The target is bacterial small ribosomal subunit protein uS5.

Target sequence: MSAINPSELDLQEETVIKINRTAKVTSRGKRFRFSALVAIGDAKGHIGIGLGKSNEVISAIQKGKDIARRNIVKIPVINGTVPHKIIGKHGASRVIIKPASPGTGIIAGGGVRAVMEQVGIHNVLTKRYGSKNSSNMVFATLNGLLNLKDAVAIANKRGIRIGEVFS

Starting nanobody, numbered sequentially along the chain: QVQLAESGGGLVQPGGSLRLSCSASGGKSRIYAMGWYRQAPGKQRELVASIAMVGEPITNYADSVKGRFTISRDNVEKRVYLEMNNLKPEDTAVYYCNALSSSGNYWGQGTQVTVSS

The predicted pose of the binder on its target:
Amino acid sequence: MSAINPSELDLQEETVIKINRTAKVTSRGKRFRFSALVAIGDAKGHIGIGLGKSNEVISAIQKGKDIARRNIVKIPVINGTVPHKIIGKHGASRVIIKPASPGTGIIAGGGVRAVMEQVGIHNVLTKRYGSKNSSNMVFATLNGLLNLKDAVAIANKRGIRIGEVFS
Amino acid sequence: QVQLAESGGGLVQPGGSLRLSCSASGGKSRIYAMGWYRQAPGKQRELVASIAMVGEPITNYADSVKGRFTISRDNVEKRVYLEMNNLKPEDTAVYYCNALSSSGNYWGQGTQVTVSS
Repeated sequence: MSAINPSELDLQEETVIKINRTAKVTSRGKRFRFSALVAIGDAKGHIGIGLGKSNEVISAIQKGKDIARRNIVKIPVINGTVPHKIIGKHGASRVIIKPASPGTGIIAGGGVRAVMEQVGIHNVLTKRYGSKNSSNMVFATLNGLLNLKDAVAIANKRGIRIGEVFS
Repeated sequence: QVQLAESGGGLVQPGGSLRLSCSASGGKSRIYAMGWYRQAPGKQRELVASIAMVGEPITNYADSVKGRFTISRDNVEKRVYLEMNNLKPEDTAVYYCNALSSSGNYWGQGTQVTVSS
């Protein structure tokens, strides 16, 4: 799968999901490091996630934006939802992602919601387990989405019509 | 387009105090962080202090100003303040407001701070 060129996409305004500060103790005292978790997408199946790190808050955000743009992937979104149930994992965090019918909305908290909005999933049921750390939850969500199979593949495997995949 | 307006600079004696203010206007872009940079003649622009404008008001300070300067924010007015105490001659510089938004990185025109007897 070739790298996706972000310049060819109609990307939305990014979402800065979380900014964290961590202390690093050195021989000369405390130093702070900053991280910024950023999501960007086109609401048409493309999503990028970036975790920028820097000694400065503004630089961490800029790095997160750049990383997210460089790491955009395509997700098989169909009819505003996912084609099947999947579990995404990252570290001690798990996110269950299930298809939902039109009108359900995004049933997700925090960073998981931001990912769904950016990728263009409008109807979905999610549940979070384990560590509720924002970074882990977002990457768990992305890992789940990356393992989705499209509706054509599911229909062929089950011998059913594409429309029946979601019923 | 975001426009930044600084105020509060001036001339002060060593050991004195000043309060800088910066407001953001004119844009509908989300502002993620604001801060202050300074530039003395012949030197590169350096960070003084910054603060996150989304979520928790996470701050960062240059080592040279820790304990003397305090940055704070007003998210409703899209404004930041820099309280500068115990000012020293080496704090003399043009102080620039900076804002990082979804549409770009914006700078104010600068306000002069001079610390001299």

All structures described here, and all gains, losses and ties in binding, are computed estimates rather than measurements.

Problem: Is the binder's Ser50His and Ile58Leu variant expected to keep, gain or lose binding?

Solution: It is expected to lose binding. The binder has no reliable placement on the target before or after these CDR2 substitutions, so contacts cannot explain the loss. The starting sequence remains the working design.

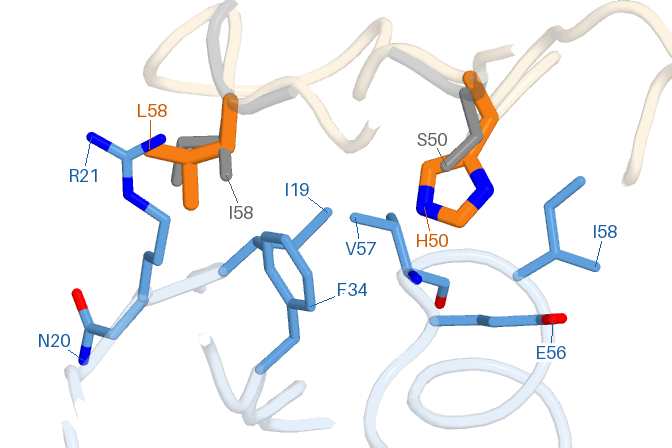
Ser50His and Ile58Leu (old side chains gray, new ones orange) are shown with target Ile19, Phe34 and Glu56 (blue). These views use one predicted model apiece and draw its polar contacts as dashes; the text counts only contacts that most of the models share.

Problem: Does Ser102Gln, in CDR3, make this a better binder?

Solution: No, it is predicted to be a worse one. Neither version docks convincingly, which leaves the cause unclear.

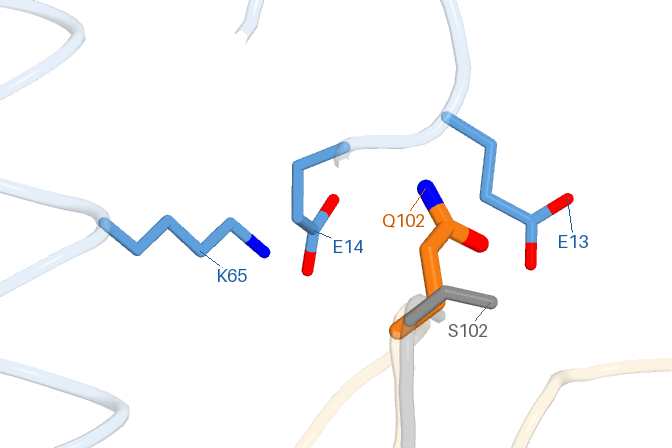
Ser102Gln is shown with target Glu13, Glu14 and Lys65.

Problem: Would the CDR1 variant Tyr32Lys outcompete the working design?

Solution: Yes, by a wide predicted margin. A well-defined complex now appears, in which Lys32 forms a salt bridge with target Glu13, hydrogen-bonds to the Glu14 backbone, and packs against Glu14, Val16 and Ile61. Lysine probably suits this patch because its positive tip complements the acids while its hydrocarbon stem meets the nonpolar residues. This becomes the working design.

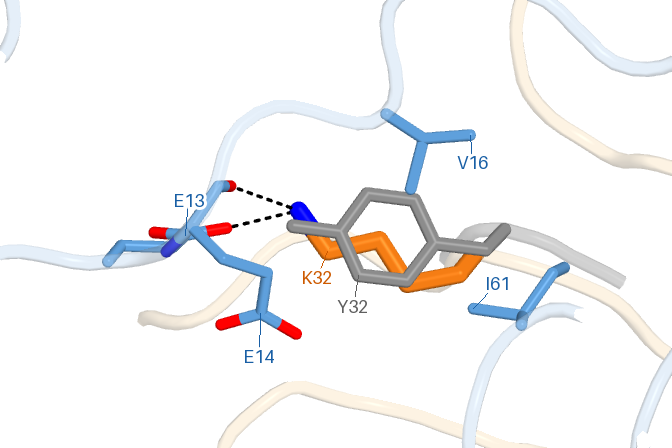
Tyr32Lys is shown with target Glu13, Glu14, Val16 and Ile61.

Problem: Is there any binding penalty from Ser29Ile, in CDR1?

Solution: Yes, a penalty is predicted. Ser29 grazes target Glu13, whereas isoleucine finds no lasting contact. Binder Tyr37 gains a hydrogen bond to target Glu56, and binder Asp63 a salt bridge with target Arg31, but the binder's Arg30 backbone loses its hydrogen bond to Glu13. A hydrophobic side chain may unsettle the loop beside this acid.

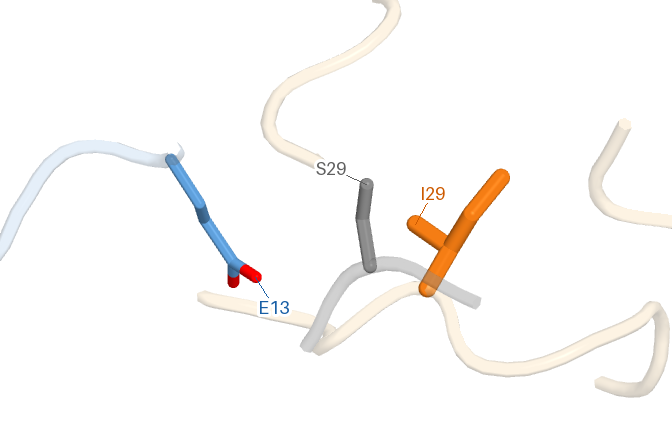
Ser29Ile is shown with target Glu13.

Problem: Should we expect Ser102Trp to keep, gain or lose binding?

Solution: A large loss is expected. Ser102 now hydrogen-bonds to target Glu14 and, through its backbone, to target Lys65. With tryptophan the binder has no dependable placement, perhaps because the bulky ring cannot fit.

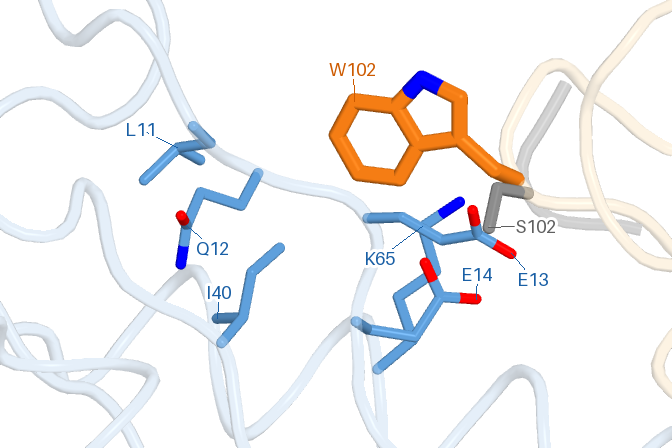
Ser102Trp is shown with target Leu11, Glu14, Ile40 and Lys65.

Problem: Does Ile58Phe, in CDR2, improve the binder?

Solution: No, predicted binding worsens. Binder Ile58 rests against target Ile19 and Phe34. Phenylalanine keeps both and also reaches Asn20 and Arg21, so touching more residues need not help. Its flat ring may fit this surface less well than a branched side chain.

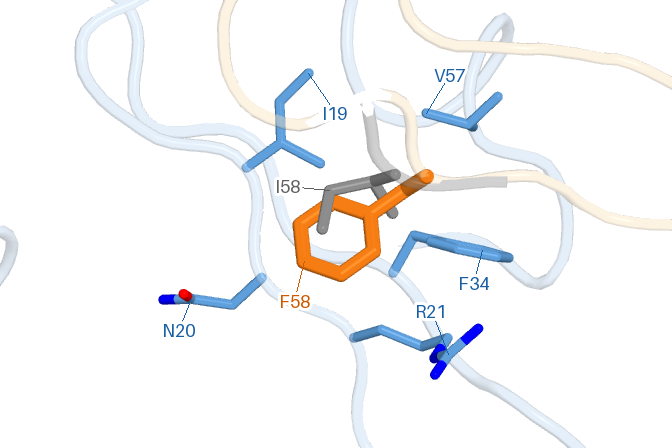
Ile58Phe is shown with target Ile19, Asn20, Arg21 and Phe34.

Problem: Would the CDR1 variant Met34Tyr beat the working design to the target?

Solution: Plausibly not, as they are predicted to be evenly matched. Either side chain only brushes target Ile58, and a new salt bridge between binder Asp63 and target Arg31 brings no net benefit. Met34 stays.

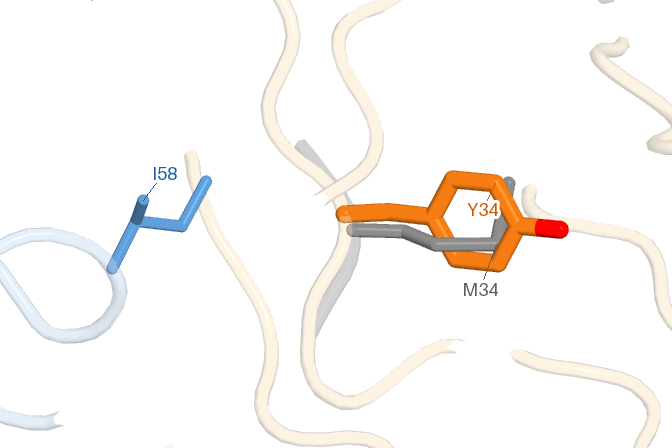
Met34Tyr is shown with target Ile58.

Problem: Does Leu100Ile, in CDR3, carry a binding penalty?

Solution: Yes, a heavy one is predicted. Leu100 lies against Ile58 and Ile61 on a target helix, and the isoleucine variant loses its well-defined placement. The two residues are equal in size and both hydrophobic, so shape probably matters: isoleucine branches closer to the backbone.

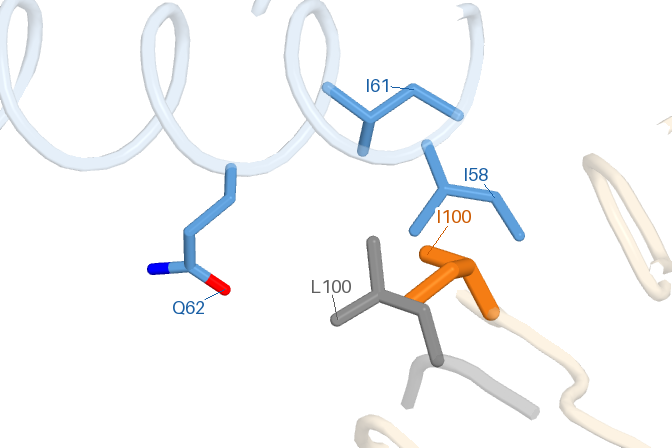
Leu100Ile is shown with target Ile58, Ile61 and Gln62.

Problem: Is Ser101Asp, in CDR3, likely to keep, gain or lose binding?

Solution: It is expected to gain binding. Neither residue touches the target consistently, although binder Ser29 now packs against target Glu13. Direct contacts do not explain the gain, which may come from a change in loop shape. Asp101 joins the working design.

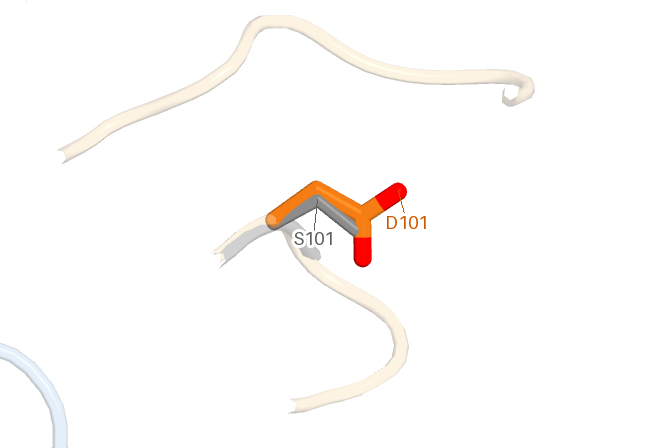
Ser101Asp is shown, with no target residue near enough to draw.

Problem: Does Ser102Asn make a better binder?

Solution: No, a far worse one is predicted. Serine hydrogen-bonds to target Glu14 and Lys65, while the asparagine variant has no reliable binding arrangement. Even a modestly larger polar residue seems hard to accommodate.

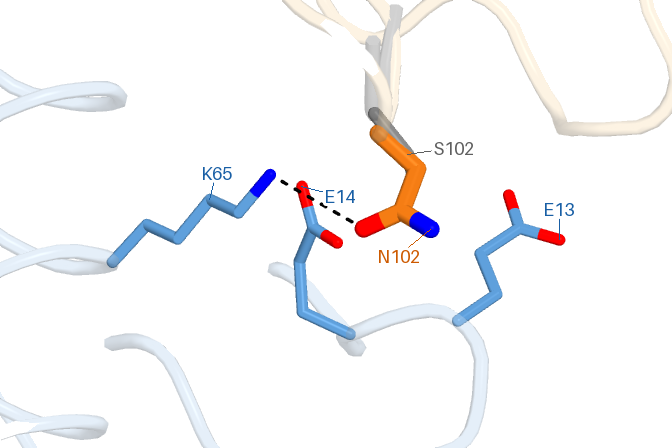
Ser102Asn is shown with target Glu13, Glu14 and Lys65.

Problem: Would a variant with Ser29Asn and Asn98Thr outcompete the working design?

Solution: Yes, it is predicted to. Position 29 still packs against target Glu13, and position 98, in CDR3, still skims target Ile58. Hydrogen bonds from the binder's Thr59 backbone to target Arg21 and from binder Ser102 to target Glu14 disappear. The contacts do not account for the gain, and this trial cannot separate the substitutions. Both are carried forward.

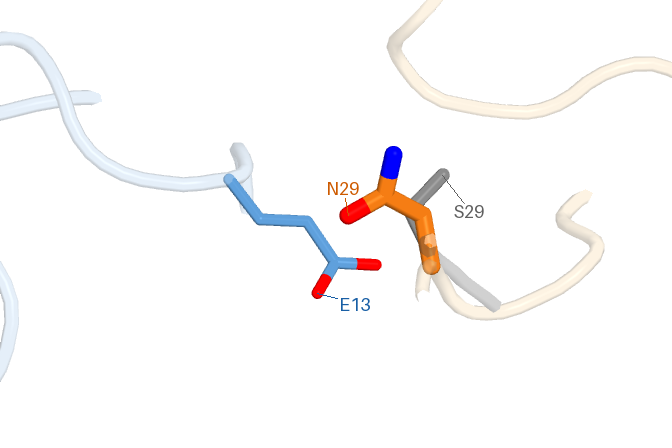
Ser29Asn is shown with target Glu13.

Problem: Is there any penalty from Ser102Asn in this updated working design?

Solution: Yes, a large predicted penalty. Ser102 now bonds only through its backbone, to target Lys65, yet asparagine again leaves the complex poorly defined. This suggests that serine matters for its small size or its effect on the loop, beyond any bond to target Glu14.

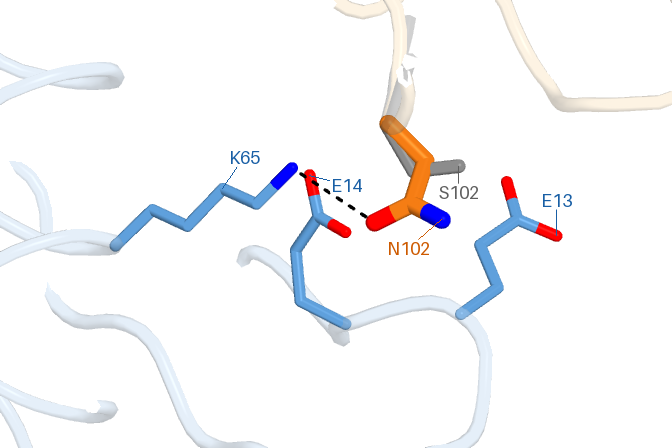
Ser102Asn is shown beside target Glu13, Glu14 and Lys65.

Problem: Is the reversal Lys32Tyr expected to keep, gain or lose binding?

Solution: It is expected to lose a great deal. Tyrosine keeps the packing against target Glu14, Val16 and Ile61 and the bond to the Glu14 backbone, and even adds a hydrogen bond to Glu14. It lacks the salt bridge with target Glu13, however, which points to positive charge as lysine's main advantage.

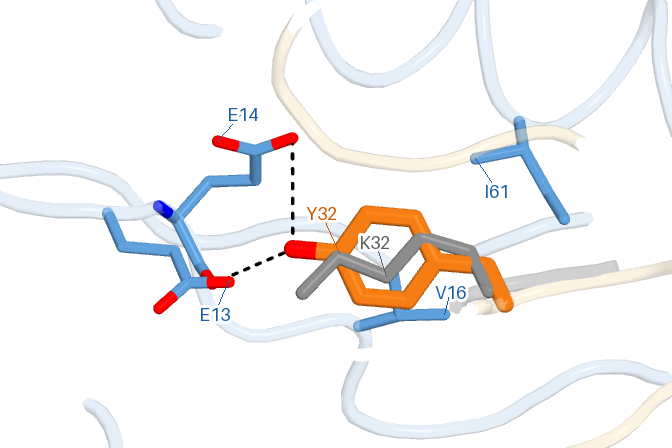
Lys32Tyr is shown with target Glu13, Glu14, Val16 and Ile61.

Problem: Do Asn29Ser and Ile58Phe together improve the binder?

Solution: No, predicted binding is much worse. Position 29 keeps its contact with target Glu13, and Phe58 again extends beyond target Ile19 and Phe34 to Asn20 and Arg21. Binder Ser50 gains packing against target Ile58, but binder Lys32 loses its bond to the target's Glu14 backbone. The binder may have shifted, though neither substitution can take sole blame.

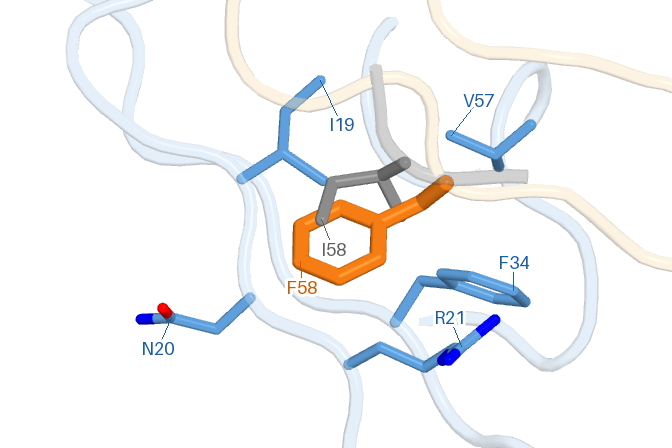
Ile58Phe is shown beside target Ile19, Asn20, Arg21 and Phe34.

Problem: Would a variant with Ala52Gly in CDR2 and Asn105Arg in CDR3 outcompete the working design?

Solution: Plausibly not, since their computed binding is about equal. Position 52 lightly touches target Ile19 and Val57 either way. Where Asn105 grazes target Gln62, arginine forms a salt bridge with target Glu56 and packs against target Ile58. The backbone bond from binder Thr59 to target Arg21 also returns. Glycine's flexibility or the cost of ordering arginine might offset these additions, and neither substitution is kept.

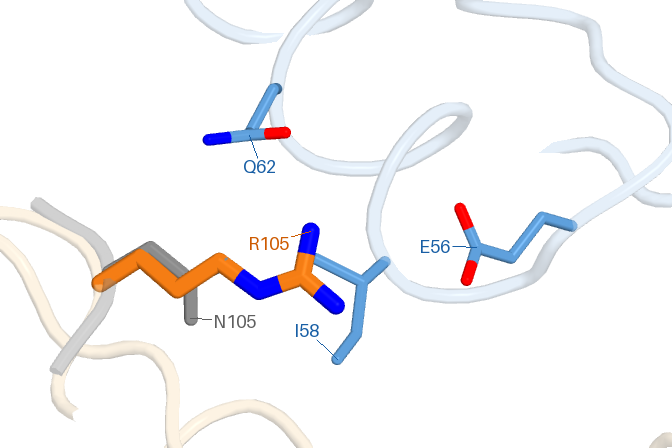
Asn105Arg is shown with target Glu56, Ile58 and Gln62.

The best design overall carries Ser29Asn, Tyr32Lys, Asn98Thr and Ser101Asp. It has a confidently modelled interface and is predicted to bind far better than the starting nanobody.

Final sequence: QVQLAESGGGLVQPGGSLRLSCSASGGKNRIKAMGWYRQAPGKQRELVASIAMVGEPITNYADSVKGRFTISRDNVEKRVYLEMNNLKPEDTAVYYCTALDSSGNYWGQGTQVTVSS

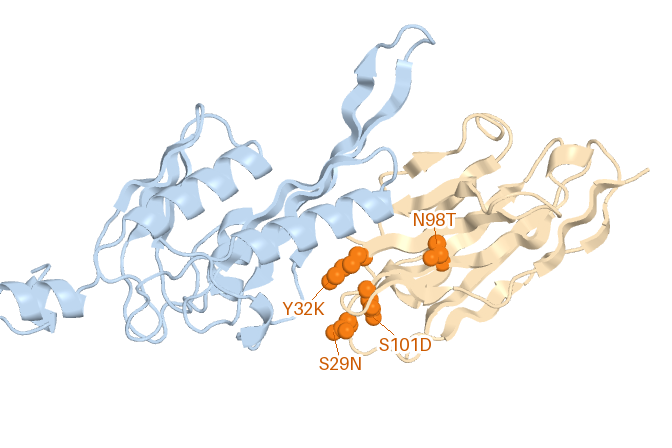
The final complex is shown with the target pale blue, the binder pale orange and the substituted side chains as orange spheres.

The predictions favor a binder that meets the target's acidic Glu13 and Glu14 loop with a positive lysine at position 32, supported by the Arg30 backbone and a small polar residue at 29. In CDR3, they favor leucine at 100 against the target's helical Ile58, Ile61 and Gln62, and serine at 102, whose backbone bonds to target Lys65. Asp101 appears to help indirectly, while Asn29 and Thr98 are supported only as a pair. In CDR2, isoleucine is preferred at 58 against target Ile19 and Phe34.

Binder positions left untested complete the modelled interface: Ala33 meets target Ile58, Val54 meets Val16, Asn60 meets Phe34, and Tyr37 and Leu47 meet Glu56.

The predictions argue against tyrosine at 32, isoleucine at 29 or 100, phenylalanine at 58, and larger residues at 102. On this surface, they appear to favor matching charge and shape over simply adding contacts.